Reading the interface of a Cas2 minibinder

A tryptophan on a helix of the CRISPR-associated protein Cas2, from Pseudomonadota, is the landmark of this binding site. Nearby, a loop leads into another helix that presents alanines, a leucine and several charged side chains. The binder is a helical protein of 79 residues. All structures and binding effects described here come from computation, and none has been measured.

Target sequence: MKYLITYDNKPPRNYTALYTLLNSWSAARVAESVWLAELKGPASAVRDLVRAKLDPSDRVVVIELKTGSDWATCHALPAGNDWLKRNL

Starting binder: MTVRTLRRLVRGAGTDRGRREVLRAAIRLLRRGESRESLYAALNAVMYVYDLITREGSDAEVERLRDEALDVAAEIIRA

Folding the sequences together gives this model.
Amino acid sequence: MKYLITYDNKPPRNYTALYTLLNSWSAARVAESVWLAELKGPASAVRDLVRAKLDPSDRVVVIELKTGSDWATCHALPAGNDWLKRNL
Amino acid sequence: MTVRTLRRLVRGAGTDRGRREVLRAAIRLLRRGESRESLYAALNAVMYVYDLITREGSDAEVERLRDEALDVAAEIIRA
């Protein structure tokens, strides 16, 4: 299953643990707080694993993406834009 | 280990011993990898104990088991 993962955080913060998790999944960053990943678990499991690396007050949104979904970007980070071309 | 047994153990999560029992059982259930229901139940139990630890604190073994359970779950859902 393919996911868009986004979170809302407030500085100052240390997100080293979150980045370690996302990189272990080979997630592709498309914007500052927006990542794209292919994972075997459901959206609720992805949300829970991500929120465990964040402050309890941080917002987390996980949306499943379907192959063939329409998309467009402006100034997207290269890894995320390449991921969109390959996977959607 | 079964989802029913895990849910019974969660009732005892008011103590560090009970939290350790829940986390060990959840790790066992995650590693068996039998079903989506098992994954959801195990992660729900882990997150319930996670939220208790965040609010109240726990001993070092509970915190280690929490981190292990999260790591196991993250590995299982990797594509």
């Amino acid at each position: 299953m393919k996911y868009l993962i986004t979170y809302d955080n407030k500085p100052p913060r240390n997100y080293t643990a979150l980045y370690t998790l996302l990189n272990s999944w080979s997630a592709a960053r498309v914007a500052e707080s927006v990542w794209l990943a292919e994972l075997k678990g459901p959206a609720s499991a992805v949300r829970d694993l991500v929120r465990a690396k964040l402050d309890p007050s941080d917002r987390v949104v996980v949306i499943e993406l379907k192959t063939g979904s329409d998309w467009a970007t402006c100034h997207a980070l290269p890894a995320g834009n390449d991921w969109l071309k390959r996977n959607l | 280990m079964t989802v029913r047994t895990l849910r019974r153990l969660v009732r005892g999560a008011g103590t560090d011993r009970g939290r350790r029992e829940v986390l060990r059982a959840a790790i066992r259930l995650l590693r068996r990898g039998e079903s989506r229901e098992s994954l959801y139940a195990a992660l729900n139990a882990v997150m319930y104990v996670y939220d208790l630890i965040t609010r109240e604190g726990s001993d070092a073994e509970v915190e280690r088991l929490r981190d292990e359970a999260l790591d196991v779950a993250a590995e299982i859902i990797r594509a």

At the start, binder helix 3 runs past target Pro42, Ala45, Asp48, Arg51 and Ala52. Helix 4 and the tail after it extend over target Leu49 and Trp25 to Lys40 and Glu38. Every mutation is made in the binder, on the working design, meaning the best one so far, and is judged against it.

Design 1. Leucine in place of Ala74, in helix 4, is predicted to weaken binding greatly. The alanine's backbone hydrogen-bonds to target Trp25, whereas with leucine the complex cannot be modelled reliably. Crowding is a plausible cause, but there are no trustworthy new contacts to examine. Alanine stays.

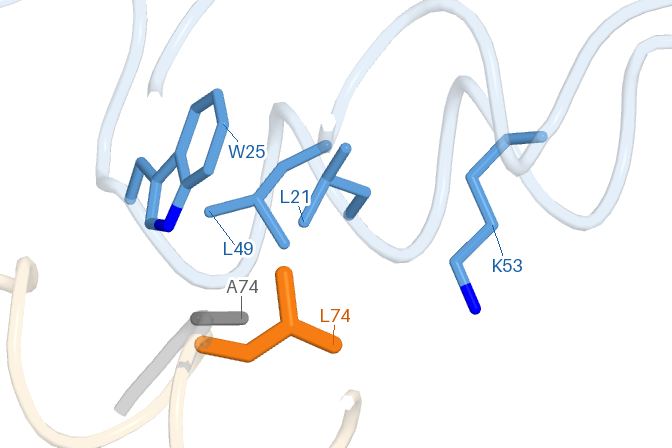
Leucine (orange) in place of binder Ala74 (gray), with target Leu21, Trp25, Leu49 and Lys53 in blue. These views use one predicted model apiece and draw its polar contacts as dashes; only those that persist from model to model count as bonds in the text.

Design 2. With tyrosine in place of Glu63, in helix 4, predicted affinity rises sharply. Neither side chain touches the target consistently, so the contacts do not explain the benefit of trading a negative charge for an aromatic ring. This becomes the working design.

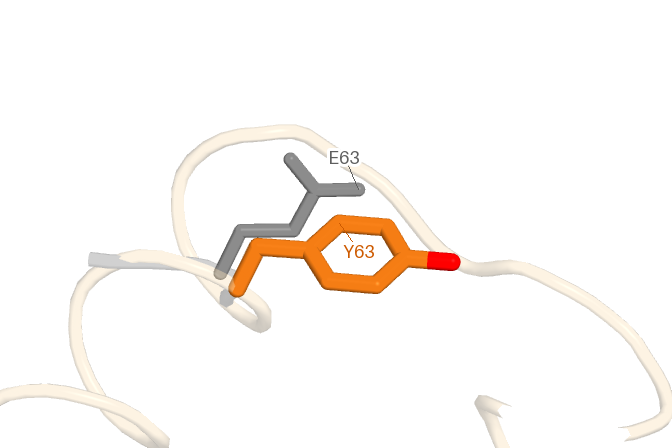
Tyrosine in place of binder Glu63, with no target residue near enough to draw.

Design 3. Tryptophan in place of Arg36, in helix 3, is disfavored by the calculation. Arginine only grazes target Met1 and Pro42, while the indole ring lies against target Lys40, Gly41 and Pro42. Added contact need not improve a design, and arginine is kept.

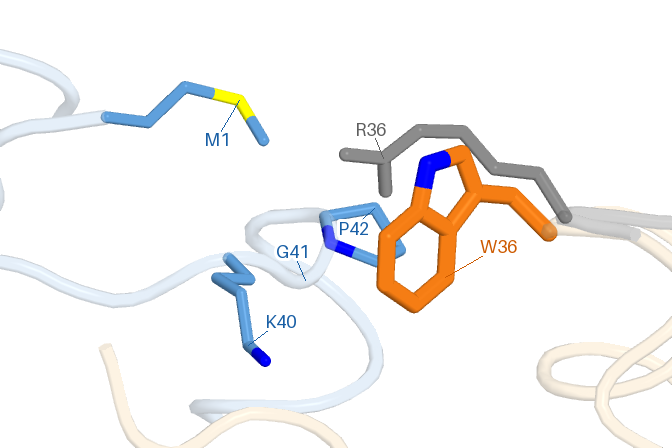
Tryptophan in place of binder Arg36, with target Met1, Lys40, Gly41 and Pro42.

Design 4. The binder with tyrosine in place of Ala74 is predicted to bind far more weakly. Tyrosine keeps the backbone hydrogen bond to target Trp25, touches target Leu21, Leu49 and Lys53, and hydrogen-bonds to the Leu49 backbone. Fitting a ring here probably costs more than these contacts repay, and the mutation is dropped.

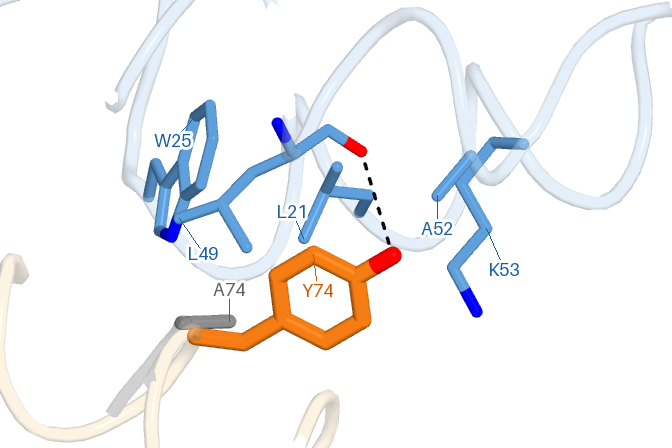
Tyrosine in place of binder Ala74, with target Leu21, Trp25, Leu49 and Lys53.

Design 5. Proline in place of Asp71, in helix 4, is computed to be highly unfavorable. Only a glancing contact with target Lys53 disappears. The likelier problem is the helix itself, since proline lacks the amide hydrogen that helical hydrogen bonding requires. Aspartate remains.

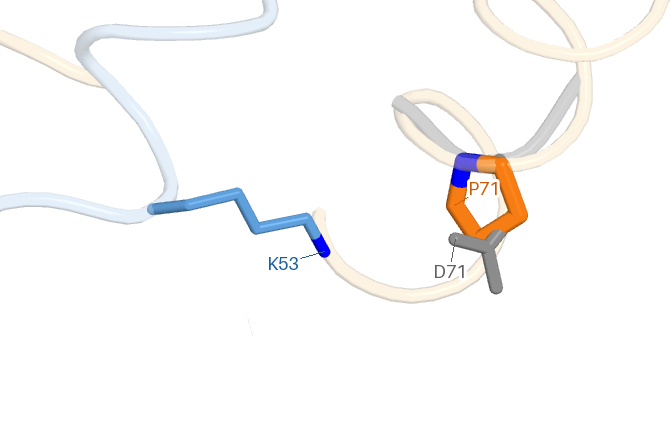
Proline in place of binder Asp71, with target Lys53.

Design 6. With tryptophan in place of Asp51, in helix 3, predicted affinity falls steeply. A salt bridge to target Arg51 gives way to packing against that arginine and target Pro56. Binder Met47 also shifts from target Arg51 to Ala52. Packing seems a poor substitute for the paired charges, so aspartate stays.

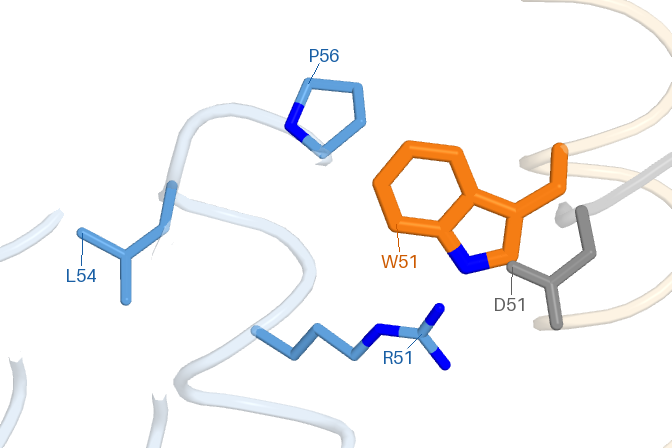
Tryptophan in place of binder Asp51, with target Arg51, Leu54 and Pro56.

Design 7. Arginine in place of Tyr50, in helix 3, is predicted to weaken binding. Tyrosine rests on target Ala52 and hydrogen-bonds to its backbone. Arginine instead bonds to the backbones of target Arg51 and Leu54, but brings its positive charge close to that of Arg51. Repulsion and lost ring packing may both contribute, and the mutation is set aside.

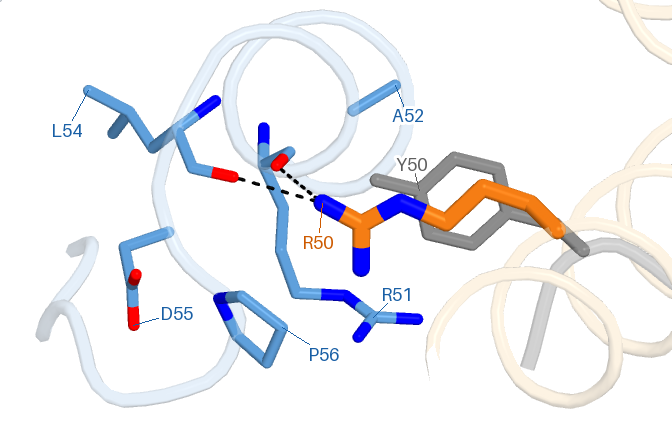
Arginine in place of binder Tyr50, with target Arg51, Ala52 and Leu54.

Design 8. Asparagine in place of Ala73, in helix 4, is strongly disfavored by the calculation. It keeps alanine's contact with target Leu49, and also touches target Ala45 and hydrogen-bonds to its backbone. However, binder Tyr50 and Ala74 lose their hydrogen bonds to the target, and binder Arg78 leaves target Trp25. The larger, polar side chain appears to disturb the surrounding fit, and alanine is retained.

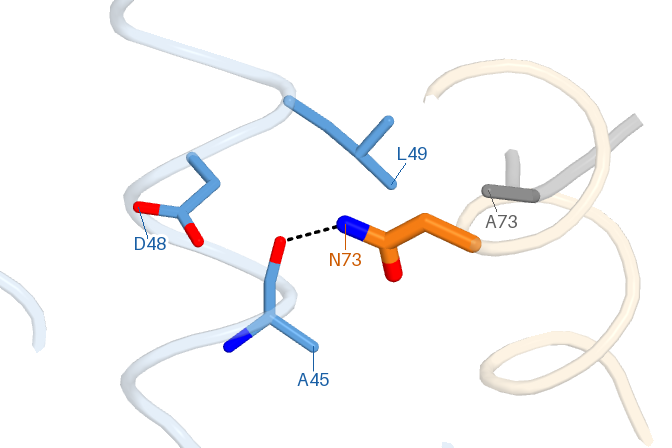
Asparagine in place of binder Ala73, with target Ala45, Asp48 and Leu49.

Design 9. With tryptophan in place of Leu70, in helix 4, the binder is predicted to bind much more weakly. Both residues touch target Leu49 and Ala52, but binder Met47 loses target Arg51, and binder Tyr50 loses its hydrogen bond to target Ala52. The bulky ring may displace helix 3. Leucine stays.

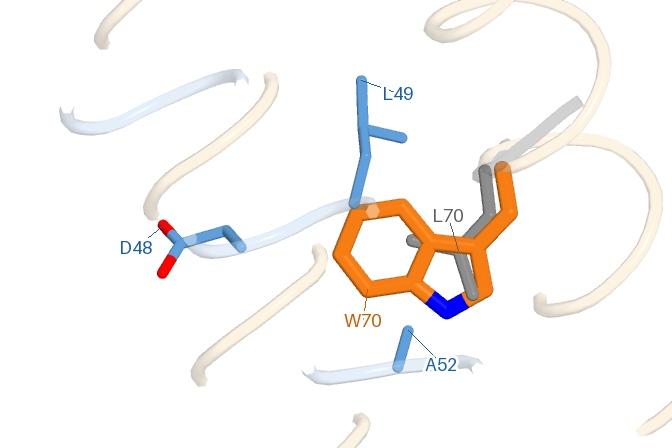
Tryptophan in place of binder Leu70, with target Asp48, Leu49 and Ala52.

Design 10. Valine in place of Leu39, in helix 3, is computed to be unfavorable. Leucine just brushes target Pro42, and the shorter valine makes no lasting contact. Reduced reach could be responsible, as could valine's lower preference for helices. The working design is unchanged.

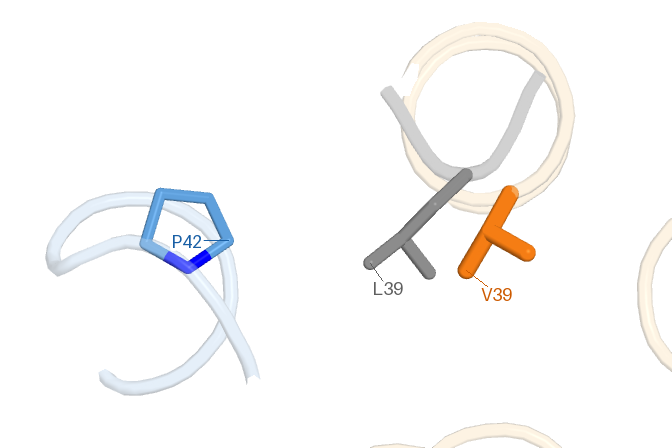
Valine in place of binder Leu39, with target Pro42.

Design 11. With valine in place of Leu70, predicted affinity falls. Valine still meets target Ala52 but no longer reaches target Leu49, and a new salt bridge between binder Asp71 and target Lys53 does not compensate. Together with the tryptophan result, this suggests that leucine, which is kept, has about the size this space accepts.

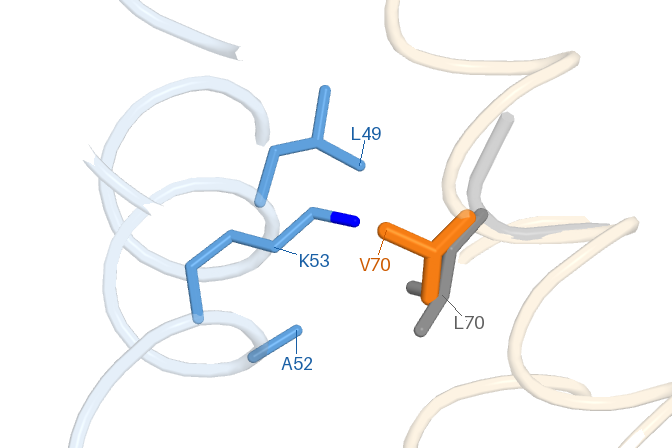
Valine in place of binder Leu70, with target Leu49, Ala52 and Lys53.

Design 12. Leucine in place of Arg78, in the tail, is predicted to weaken binding severely. Arginine lies against target Trp25, hydrogen-bonds to the backbone of target Ser24, and bonds through its own backbone to target Lys40. Leucine preserves only the packing, which suggests that the polar links help anchor the tail. Arginine remains.

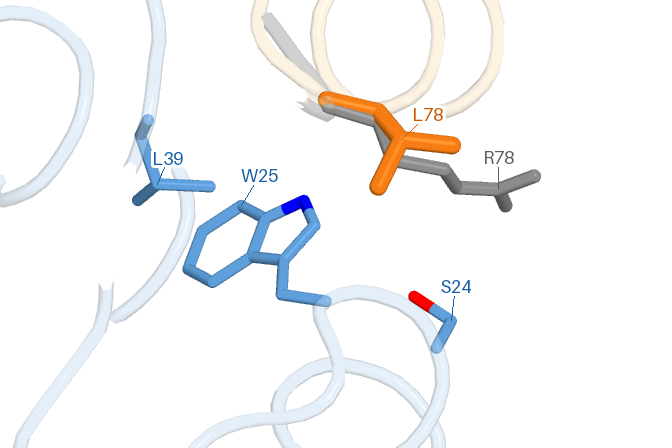
Leucine in place of binder Arg78, with target Ser24, Trp25 and Leu39.

Design 13. Tryptophan in place of Ala74 is computed to be very unfavorable. The ring touches target Leu21, Trp25 and Leu49, but the backbone hydrogen bond to Trp25 is lost, as is that from binder Arg78 to target Lys40. Given the leucine and tyrosine results, a small residue probably lets this helix sit close. Alanine is kept.

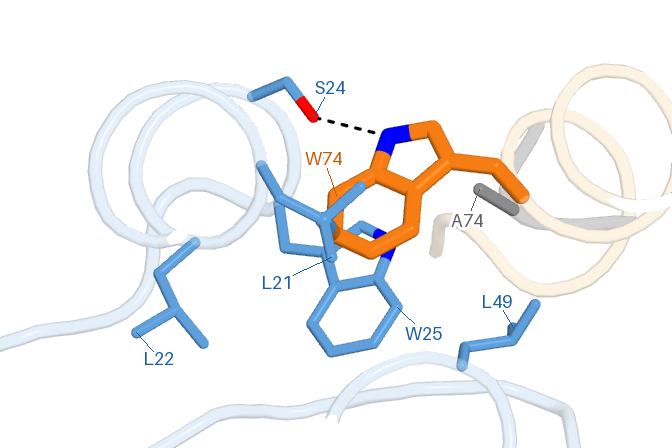
Tryptophan in place of binder Ala74, with target Leu21, Trp25 and Leu49.

Design 14. Isoleucine in place of Val3, in helix 1, leaves predicted affinity about the same. The chemistry changes little, and neither residue has a steady partner on the target. The mutation is not carried forward.

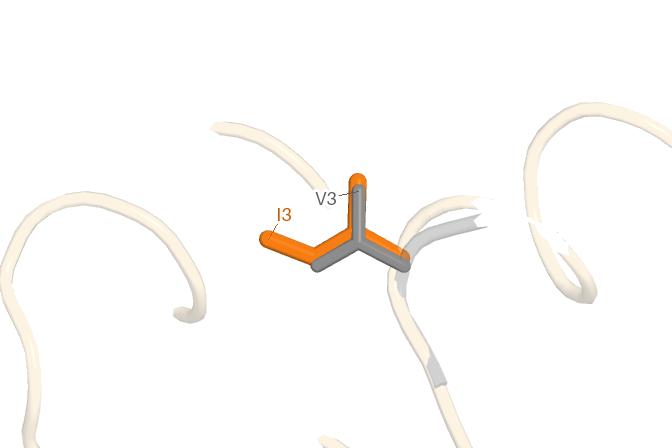
Isoleucine in place of binder Val3, with no target residue near enough to draw.

Design 15. Histidine in place of Arg78 is disfavored by the calculation. Like leucine, it touches target Trp25 without the hydrogen bonds to target Ser24 and Lys40, again suggesting that they matter. Binder Ala79 also loses contact with target Glu38. The contacts leave unclear why the penalty is milder than leucine's. Arginine stays.

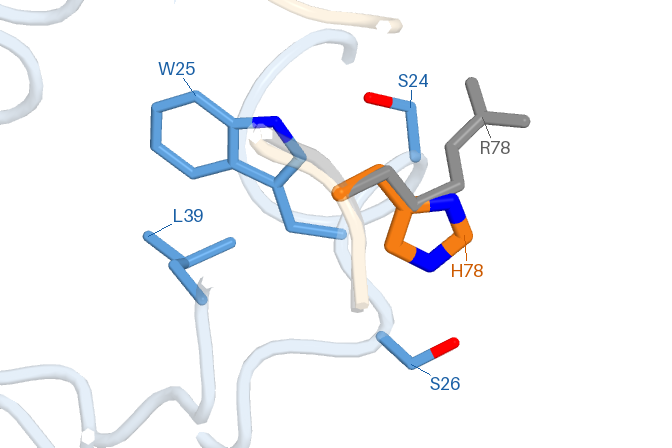
Histidine in place of binder Arg78, with target Ser24, Trp25, Ser26 and Leu39.

Design 16. With tryptophan in place of Ile77, at the end of helix 4, and phenylalanine in place of Arg78, predicted affinity falls sharply. Position 77 trades target Trp25 and Val46 for Pro42 and Ala45, and loses its backbone pairing with target Lys40. Phenylalanine touches target Ser24 and Trp25 but lacks arginine's hydrogen bonds. The loss cannot be assigned to either mutation alone, and both are dropped.

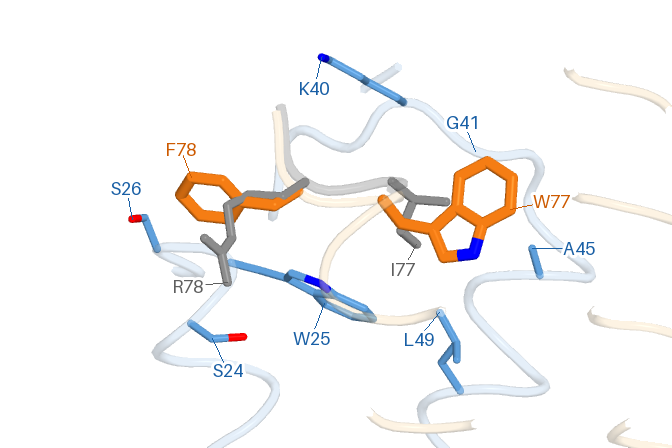
Tryptophan and phenylalanine in place of binder Ile77 and Arg78, with target Ser24, Trp25, Lys40 and Leu49.

Design 17. Tyrosine in place of Leu39 is predicted to strengthen binding. Where leucine only skims target Pro42, the ring settles against target Ala45. Binder Ala74 takes over from Ala73 in touching target Leu49, and binder Ile77 gains packing with target Lys40. Reach seems to help, consistent with the valine result. Tyr39 joins Tyr63 in the working design.

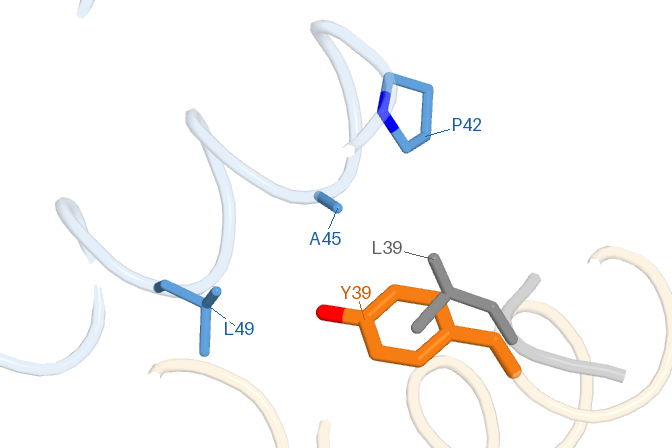
Tyrosine in place of binder Leu39, with target Pro42, Ala45 and Leu49.

Design 18. With leucine in place of Tyr40 and histidine in place of Tyr50, both in helix 3, the binder is predicted to bind more tightly. Leucine maintains contact with target Pro42, and histidine stays against target Ala52 without tyrosine's hydrogen bond. Binder Arg36 and Met47 gain packing with target Pro42 and Ala52, respectively, perhaps reflecting a better seated helix. Neither mutation is tested alone, and both enter the working design.

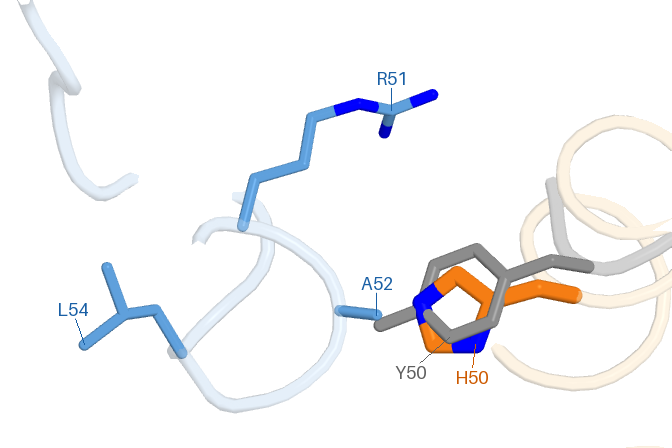
Histidine in place of binder Tyr50, with target Arg51, Ala52 and Leu54.

Design 19. Histidine in place of Ala79, at the binder's C-terminus, is computed to be roughly neutral. It keeps the contact with target Glu38 and adds one with target Lys40, possibly worth little at a mobile chain end. Alanine stays.

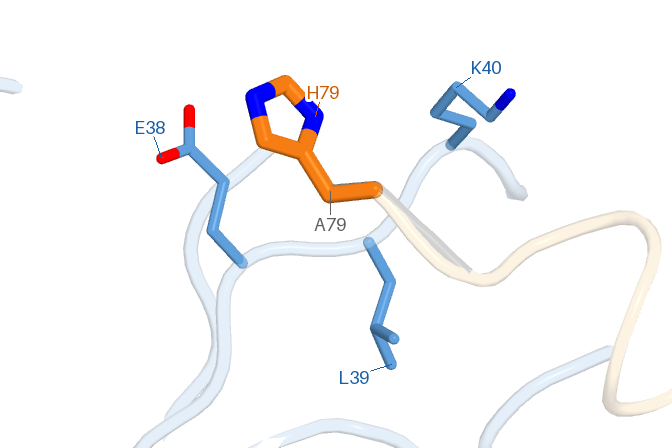
Histidine in place of binder Ala79, with target Glu38, Leu39 and Lys40.

The best overall is design 18, which carries Tyr39, Leu40, His50 and Tyr63 and is predicted to bind far more tightly than the start, through a confidently modelled interface.

Final binder: MTVRTLRRLVRGAGTDRGRREVLRAAIRLLRRGESRESYLAALNAVMYVHDLITREGSDAEVYRLRDEALDVAAEIIRA

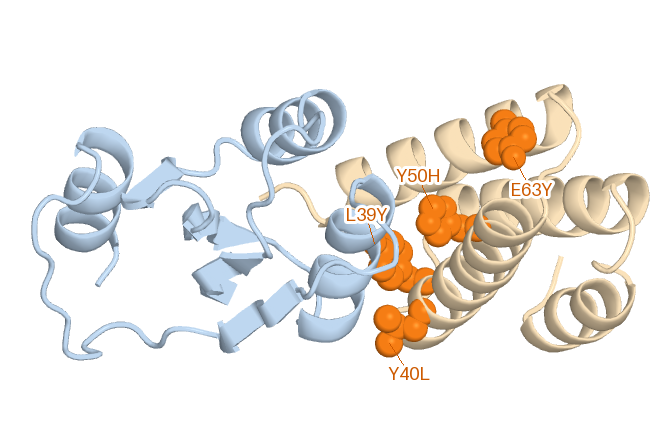
The final complex, with the target pale blue, the binder pale orange and side chains that differ from the start as orange spheres.

Around target Trp25 and Leu49, the predictions favor a closely fitted helix 4, with a medium-sized hydrophobic leucine at binder position 70 and small alanines at 73 and 74. Binder Ile77 and Arg78 combine packing with hydrogen bonds, although Ile77 is never varied alone.

Along binder helix 3, they favor an acid at 51 to pair with target Arg51, a long aromatic at 39 to reach target Ala45, and leucine at 40 together with histidine at 50. Binder Leu43 and Met47 supply nonpolar packing but are untested, and tyrosine at 63 is strongly favored without an evident contact. The calculations argue against extra bulk at 70, 73 or 74, valine at 39 or 70, tryptophan at 36, proline within helix 4, arginine at 50, and packing gained at the expense of the salt bridge or the tail's hydrogen bonds.